# Designing a nanobody against a Burkholderiaceae response regulator receiver domain-containing protein

Target, possibly a single domain of the protein: MLSVLMVEDEKGTAASWQAMCEMRGYATFSAANGKAALGILLANEVDVVVADRKMPDMSGCDLCYSLRNDRRLAEVVFILVSDDPSPPAFLYCDAILHKPLAASMLISEIDRIVAERDVNGRRKAARVAGLRY

Starting nanobody, numbered sequentially: QVQLVESGGGLVQAGGSLRLSCAASGRTSSIEVYGWFRQAPGKERDIVAAIYVSDGSTYYADSVKGRFTISRDNAKNTVYLQMNSLKPEDTAVYYCNALLQLGNTNNYRISWGQGTQVTVSS

Here is the predicted structure of the unmutated complex.
């Protein structure tokens, strides 16, 4: 079972994103900011992060950069959620989804990215061996 | 939807040159930005260079300005990184990525290549 961490400071929005993933059969965590998100990531096996681009102190982009530069977290799937129509040129994430976030788009992107990684071999072998605990 | 394959890495002596290639296949018309990134063991994965498809504008990290050149060939859907005056500190795995716009939306995917090793010996 995949686990998804929502990083969003607005509680109603975070709960909505959690419900979308839980209906798909995913386990969820939530964090209101990047520091809390890092705490959850280091204490739990999280497969996917869905994070708001705009957050105080640590943006969603800064959080993604931090994950990519930690060997324990570098391969976590990262989806950025943004209301800015202009994408940044220098993104380390796997996808950017525009607000308002549609459930079908979120779930389809999570499913696509996970399937691509499973087909490409090494992550699939690790997950079959139970490393996702 | 888009596959990226890097090539051209290898072993080179300091002061030498290499040309990396990143061949894109699939729905390449949706690509808005290509980027080159690098990561040495125990170090951060950092941007090296980027190129916007729309106007050809470029970005270079300070550590490579004047030595590296990003360019692209639209007909071949290929992006290049010409690396001159190579230094041992340029040793890293080099990754290509691309930012793809999804249809008529402000939704984007990022595709990454597998990486190619560049080793600069002194």

All structures and binding outcomes here are computed estimates, and none has been measured.

## CDR3 and the target's strand

Problem: The binder's N106 rests against target P85 and H98. Its Y108 touches P87 and I96, pairing backbones with I96. Would N106P + Y108E give a better predicted binder than the starting design, our initial reference?

Solution: No, a far worse one, with no reliable modelled pose. Proline may strain the loop, while glutamate puts charge against nonpolar side chains. Either could be responsible.

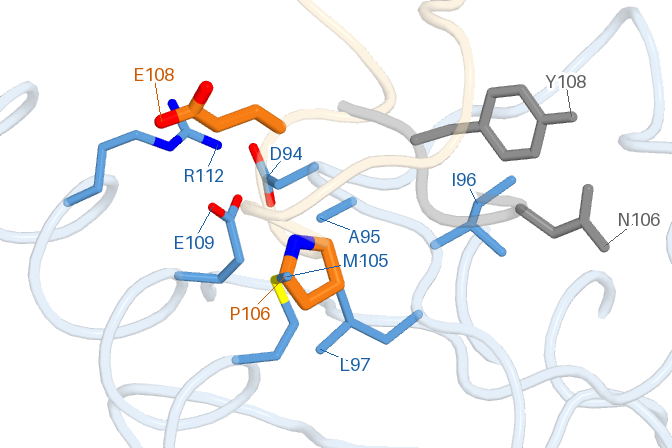
N106P + Y108E laid onto the earlier pose near target I96 and L97, with old side chains gray, new ones orange and target residues blue. Here and below, any dashes link polar atoms that lie close in one sampled model; a bond that most other predictions lack is treated as absent in the text.

Problem: Binder L99 touches target P87, and N106 lies against P85 and H98. How does L99F + N106T compare with the reference in predicted affinity?

Solution: It falls short. F99 adds target A89 and I96, and T106 gains a hydrogen bond to H98, but binder E44 and D46 lose target Y65. The rigid ring might fit awkwardly, though the mutations cannot be judged separately.

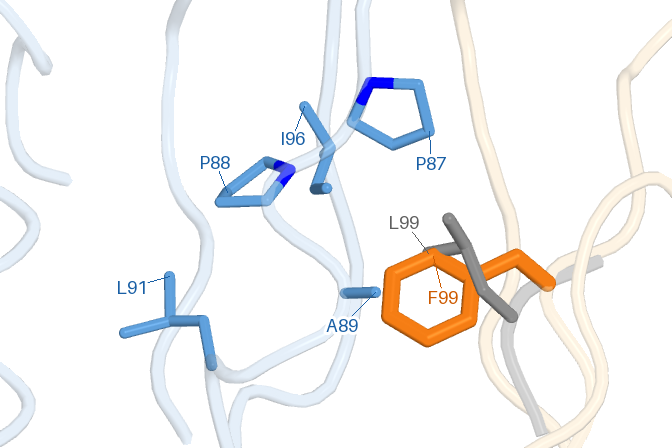
L99F near target P87, A89 and I96.

Problem: Binder R109 forms a salt bridge with target E109 and lies close to the like-charged R112. Does R109L push predicted affinity up or down?

Solution: Sharply down, and the model cannot place the binder with confidence. Leucine cannot pair with glutamate, and that loss probably outweighs any relief from repulsion.

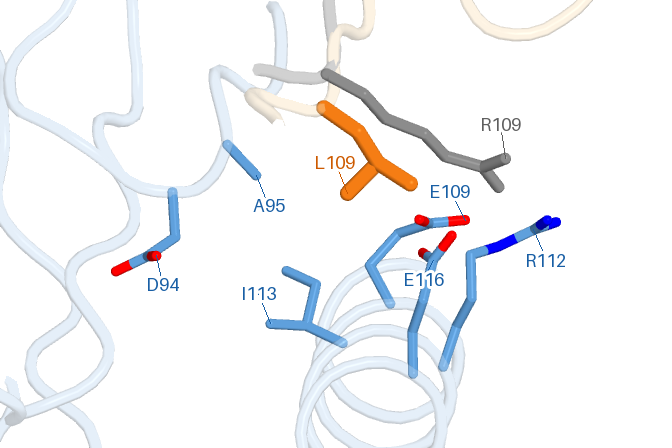
R109L near target E109 and R112.

Problem: Binder L102 only grazes target E109, while Y108 sits against P87 and I96. Does L102Y + Y108F hurt predicted binding?

Solution: No, it helps, and this variant becomes the reference. Y102 reaches target M105, and F108 adds P88 while keeping the backbone pairing. Binder E32 meets P87, and E44 picks up R68 and R71. Extra nonpolar contact may explain the gain, although neither mutation is isolated. The links to target Y65 disappear again, so they seem dispensable.

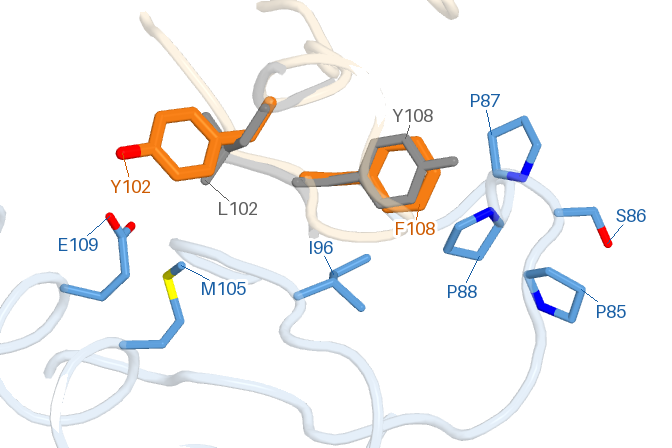
L102Y + Y108F near target P87, P88, I96 and M105.

## Around the target's P87–L91 loop

Problem: Binder N97 leans on target L91 and hydrogen-bonds to its backbone. Would N97G give a better predicted binder?

Solution: No, a much worse one, without a dependable pose. Glycine removes the bonding side chain and may also loosen the base of CDR3.

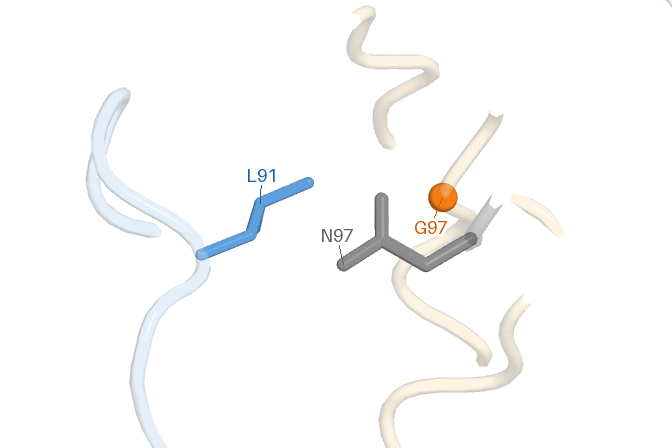
N97G beside target L91.

Problem: Binder Y34, in CDR1, makes only slight contact with target L91. How does Y34R compare with the reference in predicted affinity?

Solution: It falls far short, and no convincing complex emerges. So slight a contact hardly explains this. The ring may instead support the binder's own loops.

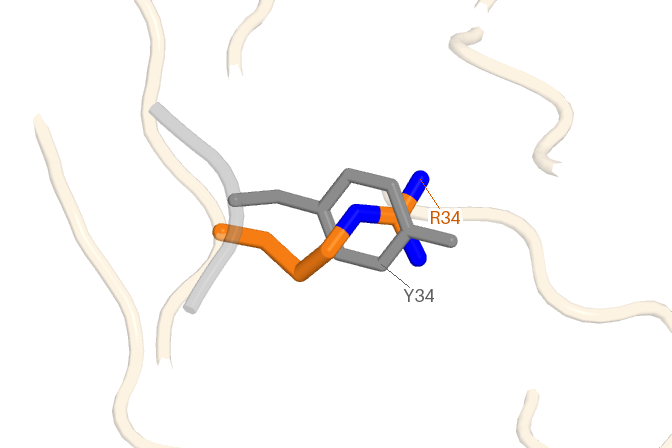
Y34R, with no target residue close enough to be drawn.

Problem: Binder L99 rests on target P87. Does L99M move predicted affinity up or down?

Solution: Up, so it joins the reference. M99 contacts target A89 instead, and binder E32 loses P87. The contacts alone show no clear advantage, but a flexible, unbranched chain may settle against this loop more easily than leucine or phenylalanine.

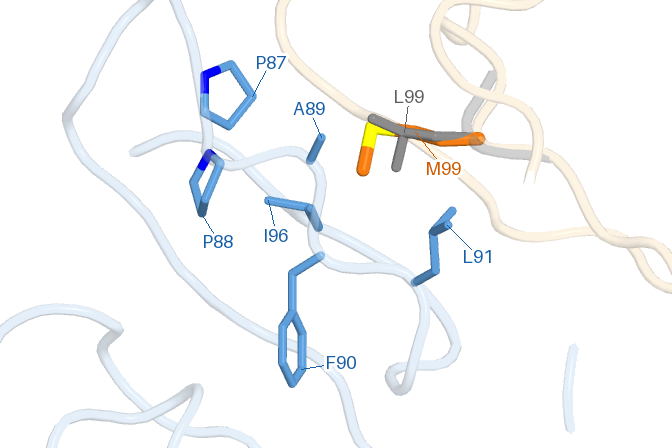
L99M near target P87 and A89.

## CDR3 along the strand and helix

Problem: Binder N106 touches target P85 and H98, and F108 lies on P87 and I96. Does N106L + F108Y hurt predicted binding?

Solution: No, it is essentially unchanged, and the reference stays. L106 keeps only H98, while Y108 preserves the ring's contacts and the backbone pairing. Either aromatic seems acceptable, unless the two mutations offset each other.

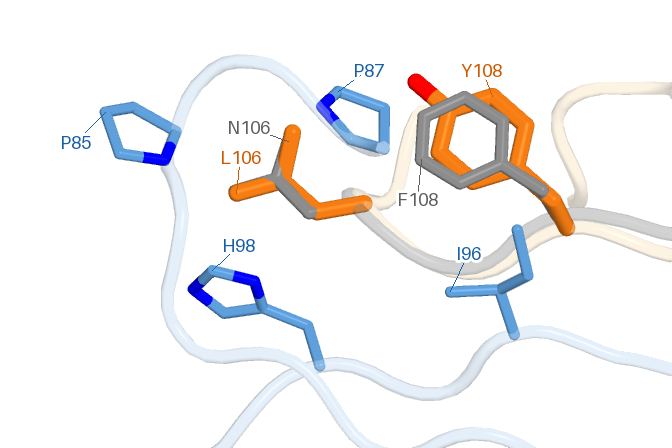
N106L + F108Y near target P85, P87, I96 and H98.

Problem: Binder R109 still pairs with target E109 and brushes R112. Would R109W give a better predicted binder?

Solution: No, a far worse one, whose placement is uncertain. Both leucine and tryptophan lose heavily here, suggesting that the salt bridge matters and nonpolar bulk cannot replace it.

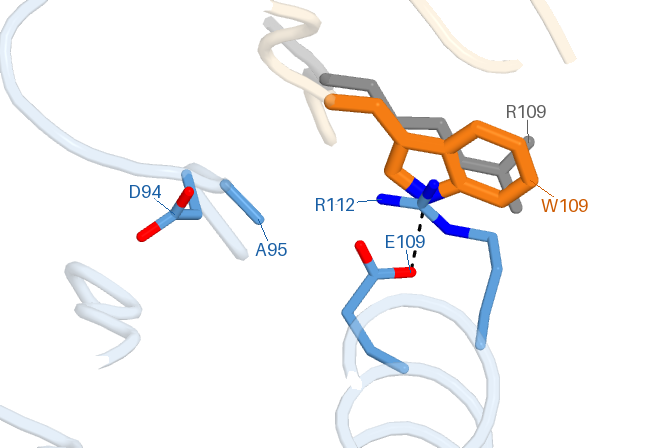
R109W near target E109 and R112.

Problem: Binder Y102 lies against M105 in the target's helix. How does Y102I compare with the reference in predicted affinity?

Solution: It falls short. I102 touches target M105 and E109, and binder R109 packs against E109 too. Farther away, binder V33 loses L91, E44 loses R71, and D46 loses its hydrogen bond to Y92. The cost may lie in these distant changes.

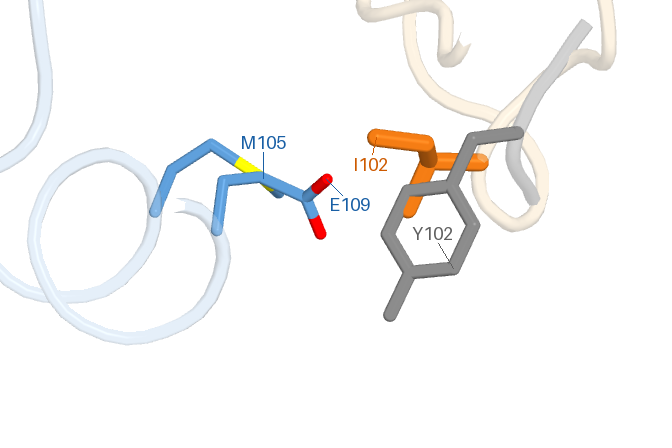
Y102I near target M105 and E109.

## The target's loop and helix across the three CDRs

Problem: Binder A50, in CDR2, scarcely reaches target L91, and F108 rests on P87 and I96. Does A50M + F108Y send predicted affinity up or down?

Solution: Up, and both mutations enter the reference. M50 packs against target A89 and L91, plausibly filling space that alanine leaves empty. Y108 keeps its contacts and adds a hydrogen bond to the backbone of P85. Either mutation or both could supply the gain.

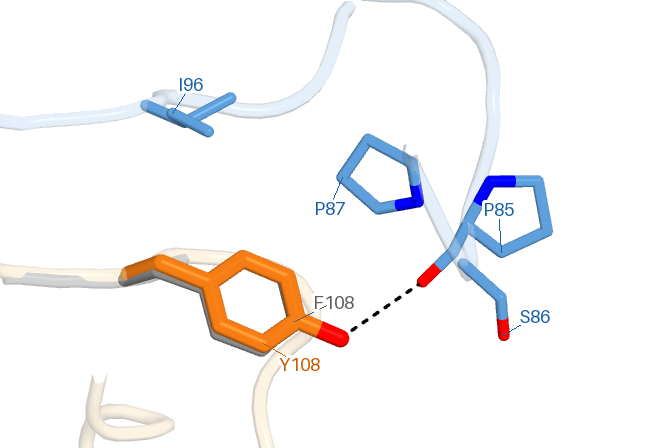
F108Y near target P85, P87 and I96.

Problem: Binder G35, in CDR1, makes marginal contact with target L91. Does G35R hurt predicted binding?

Solution: Yes, badly, leaving no trustworthy pose. There is probably no room for a long, charged side chain beside this nonpolar patch.

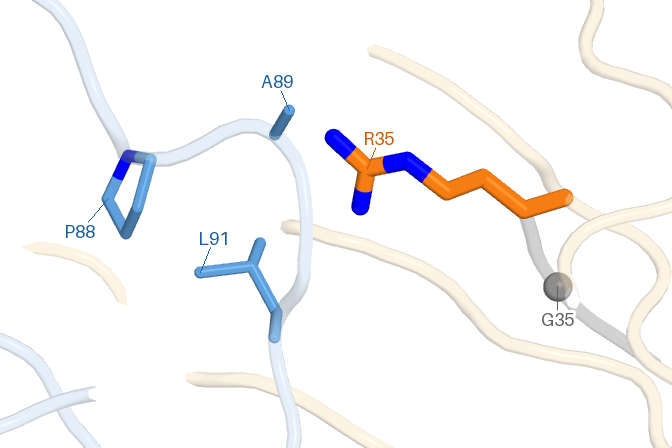
G35R near target P88, A89 and L91.

Problem: Binder N106 sits against target P85 and H98. Would N106L alone give a better predicted binder?

Solution: No, an equivalent one, so asparagine stays. L106 touches the same residues, although binder Y108 loses its hydrogen bond to P85. Position 106 appears to accept polar or nonpolar side chains of this size, and that hydrogen bond seems to matter little.

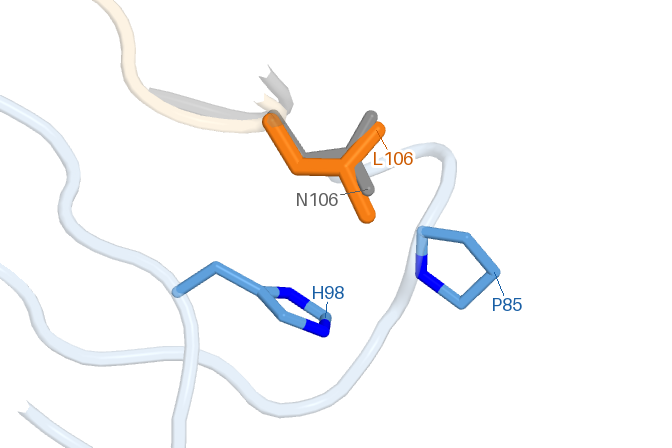
N106L near target P85 and H98.

Problem: In the reference that now carries M50 and Y108, binder Y102 only skims target M105. How does Y102I compare in predicted affinity this time?

Solution: It outperforms the reference and replaces it. I102 packs against target M105 and E109, binder N107 also reaches M105, and the earlier distant losses do not recur. Perhaps tyrosine now has less to offer, or the intervening mutations steady the rest of the interface. The same mutation can have opposite effects in different backgrounds.

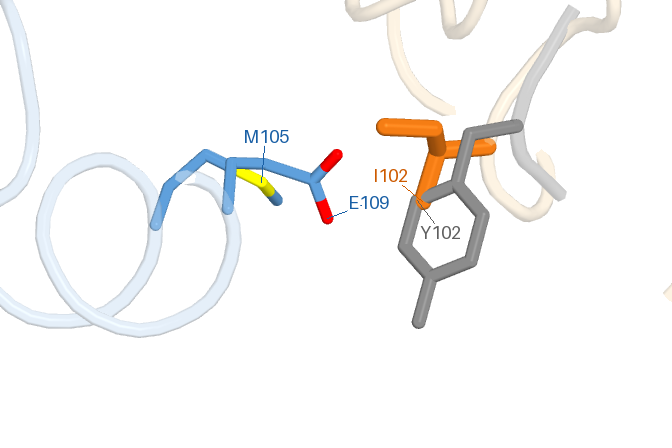
Y102I beside target M105 and E109.

Problem: Binder V33 contacts target A89 and L91, while I102 contacts M105 and E109. Does V33S + I102L push predicted affinity up or down?

Solution: Far down, so the reference stands. S33 holds no lasting contact, and L102 only brushes target E109. The binder shifts: I47 and Y59 meet target F90 and M99 meets P87, while F37 loses L91, and D46 and I47 lose contacts with Y92. Weaker nonpolar packing at both mutated sites is a likely cause, but their shares are unknown.

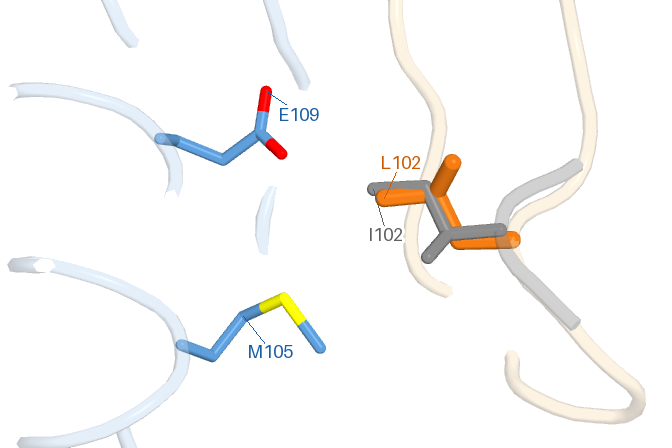
I102L near target M105 and E109.

## What the target wants from a binder

The best design carries A50M + L99M + L102I, with position 108 back at its original tyrosine. It has a confidently modelled interface and is predicted to bind far better than the start.

Its sequence: QVQLVESGGGLVQAGGSLRLSCAASGRTSSIEVYGWFRQAPGKERDIVAMIYVSDGSTYYADSVKGRFTISRDNAKNTVYLQMNSLKPEDTAVYYCNAMLQIGNTNNYRISWGQGTQVTVSS

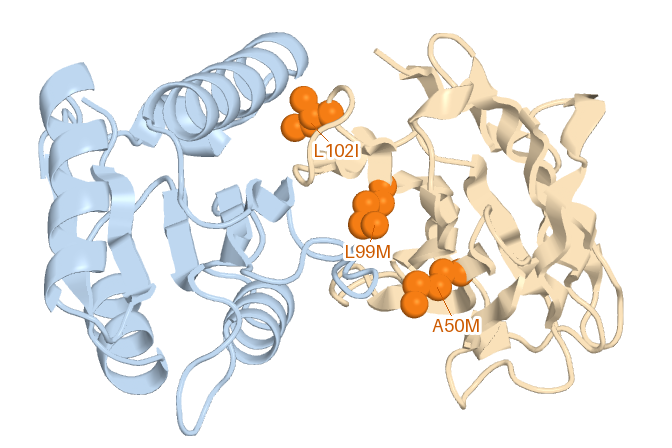
The whole final complex, with the target pale blue, the binder pale orange and side chains that differ from the start as orange spheres.

The predictions favor a CDR3 that runs along the target's strand, with the backbones of binder Y108 and I110 bonded to target I96 and D94, and N107 bonded to the backbone of H98. They favor tyrosine or phenylalanine at binder position 108, over target P87, and arginine at 109, opposite target E109. Binder position 106 accepts asparagine or leucine.

Around target A89 and L91, the favored designs offer nonpolar side chains, namely V33, M50 and the flexible M99, together with N97 for its hydrogen bond to the L91 backbone. Framework residues F37, D46 and I47 hold target Y92, though none is mutated here. Isoleucine at binder position 102 suits target M105 and E109, but its advantage appears only once M50 and Y108 are present.

The predictions argue against replacing binder R109 with a nonpolar residue, trimming N97 to glycine, or putting arginine at 34 or 35, however little those two positions seem to touch. N106P + Y108E, L99F + N106T and V33S + I102L are disfavored as pairs, with no single mutation shown to be the cause.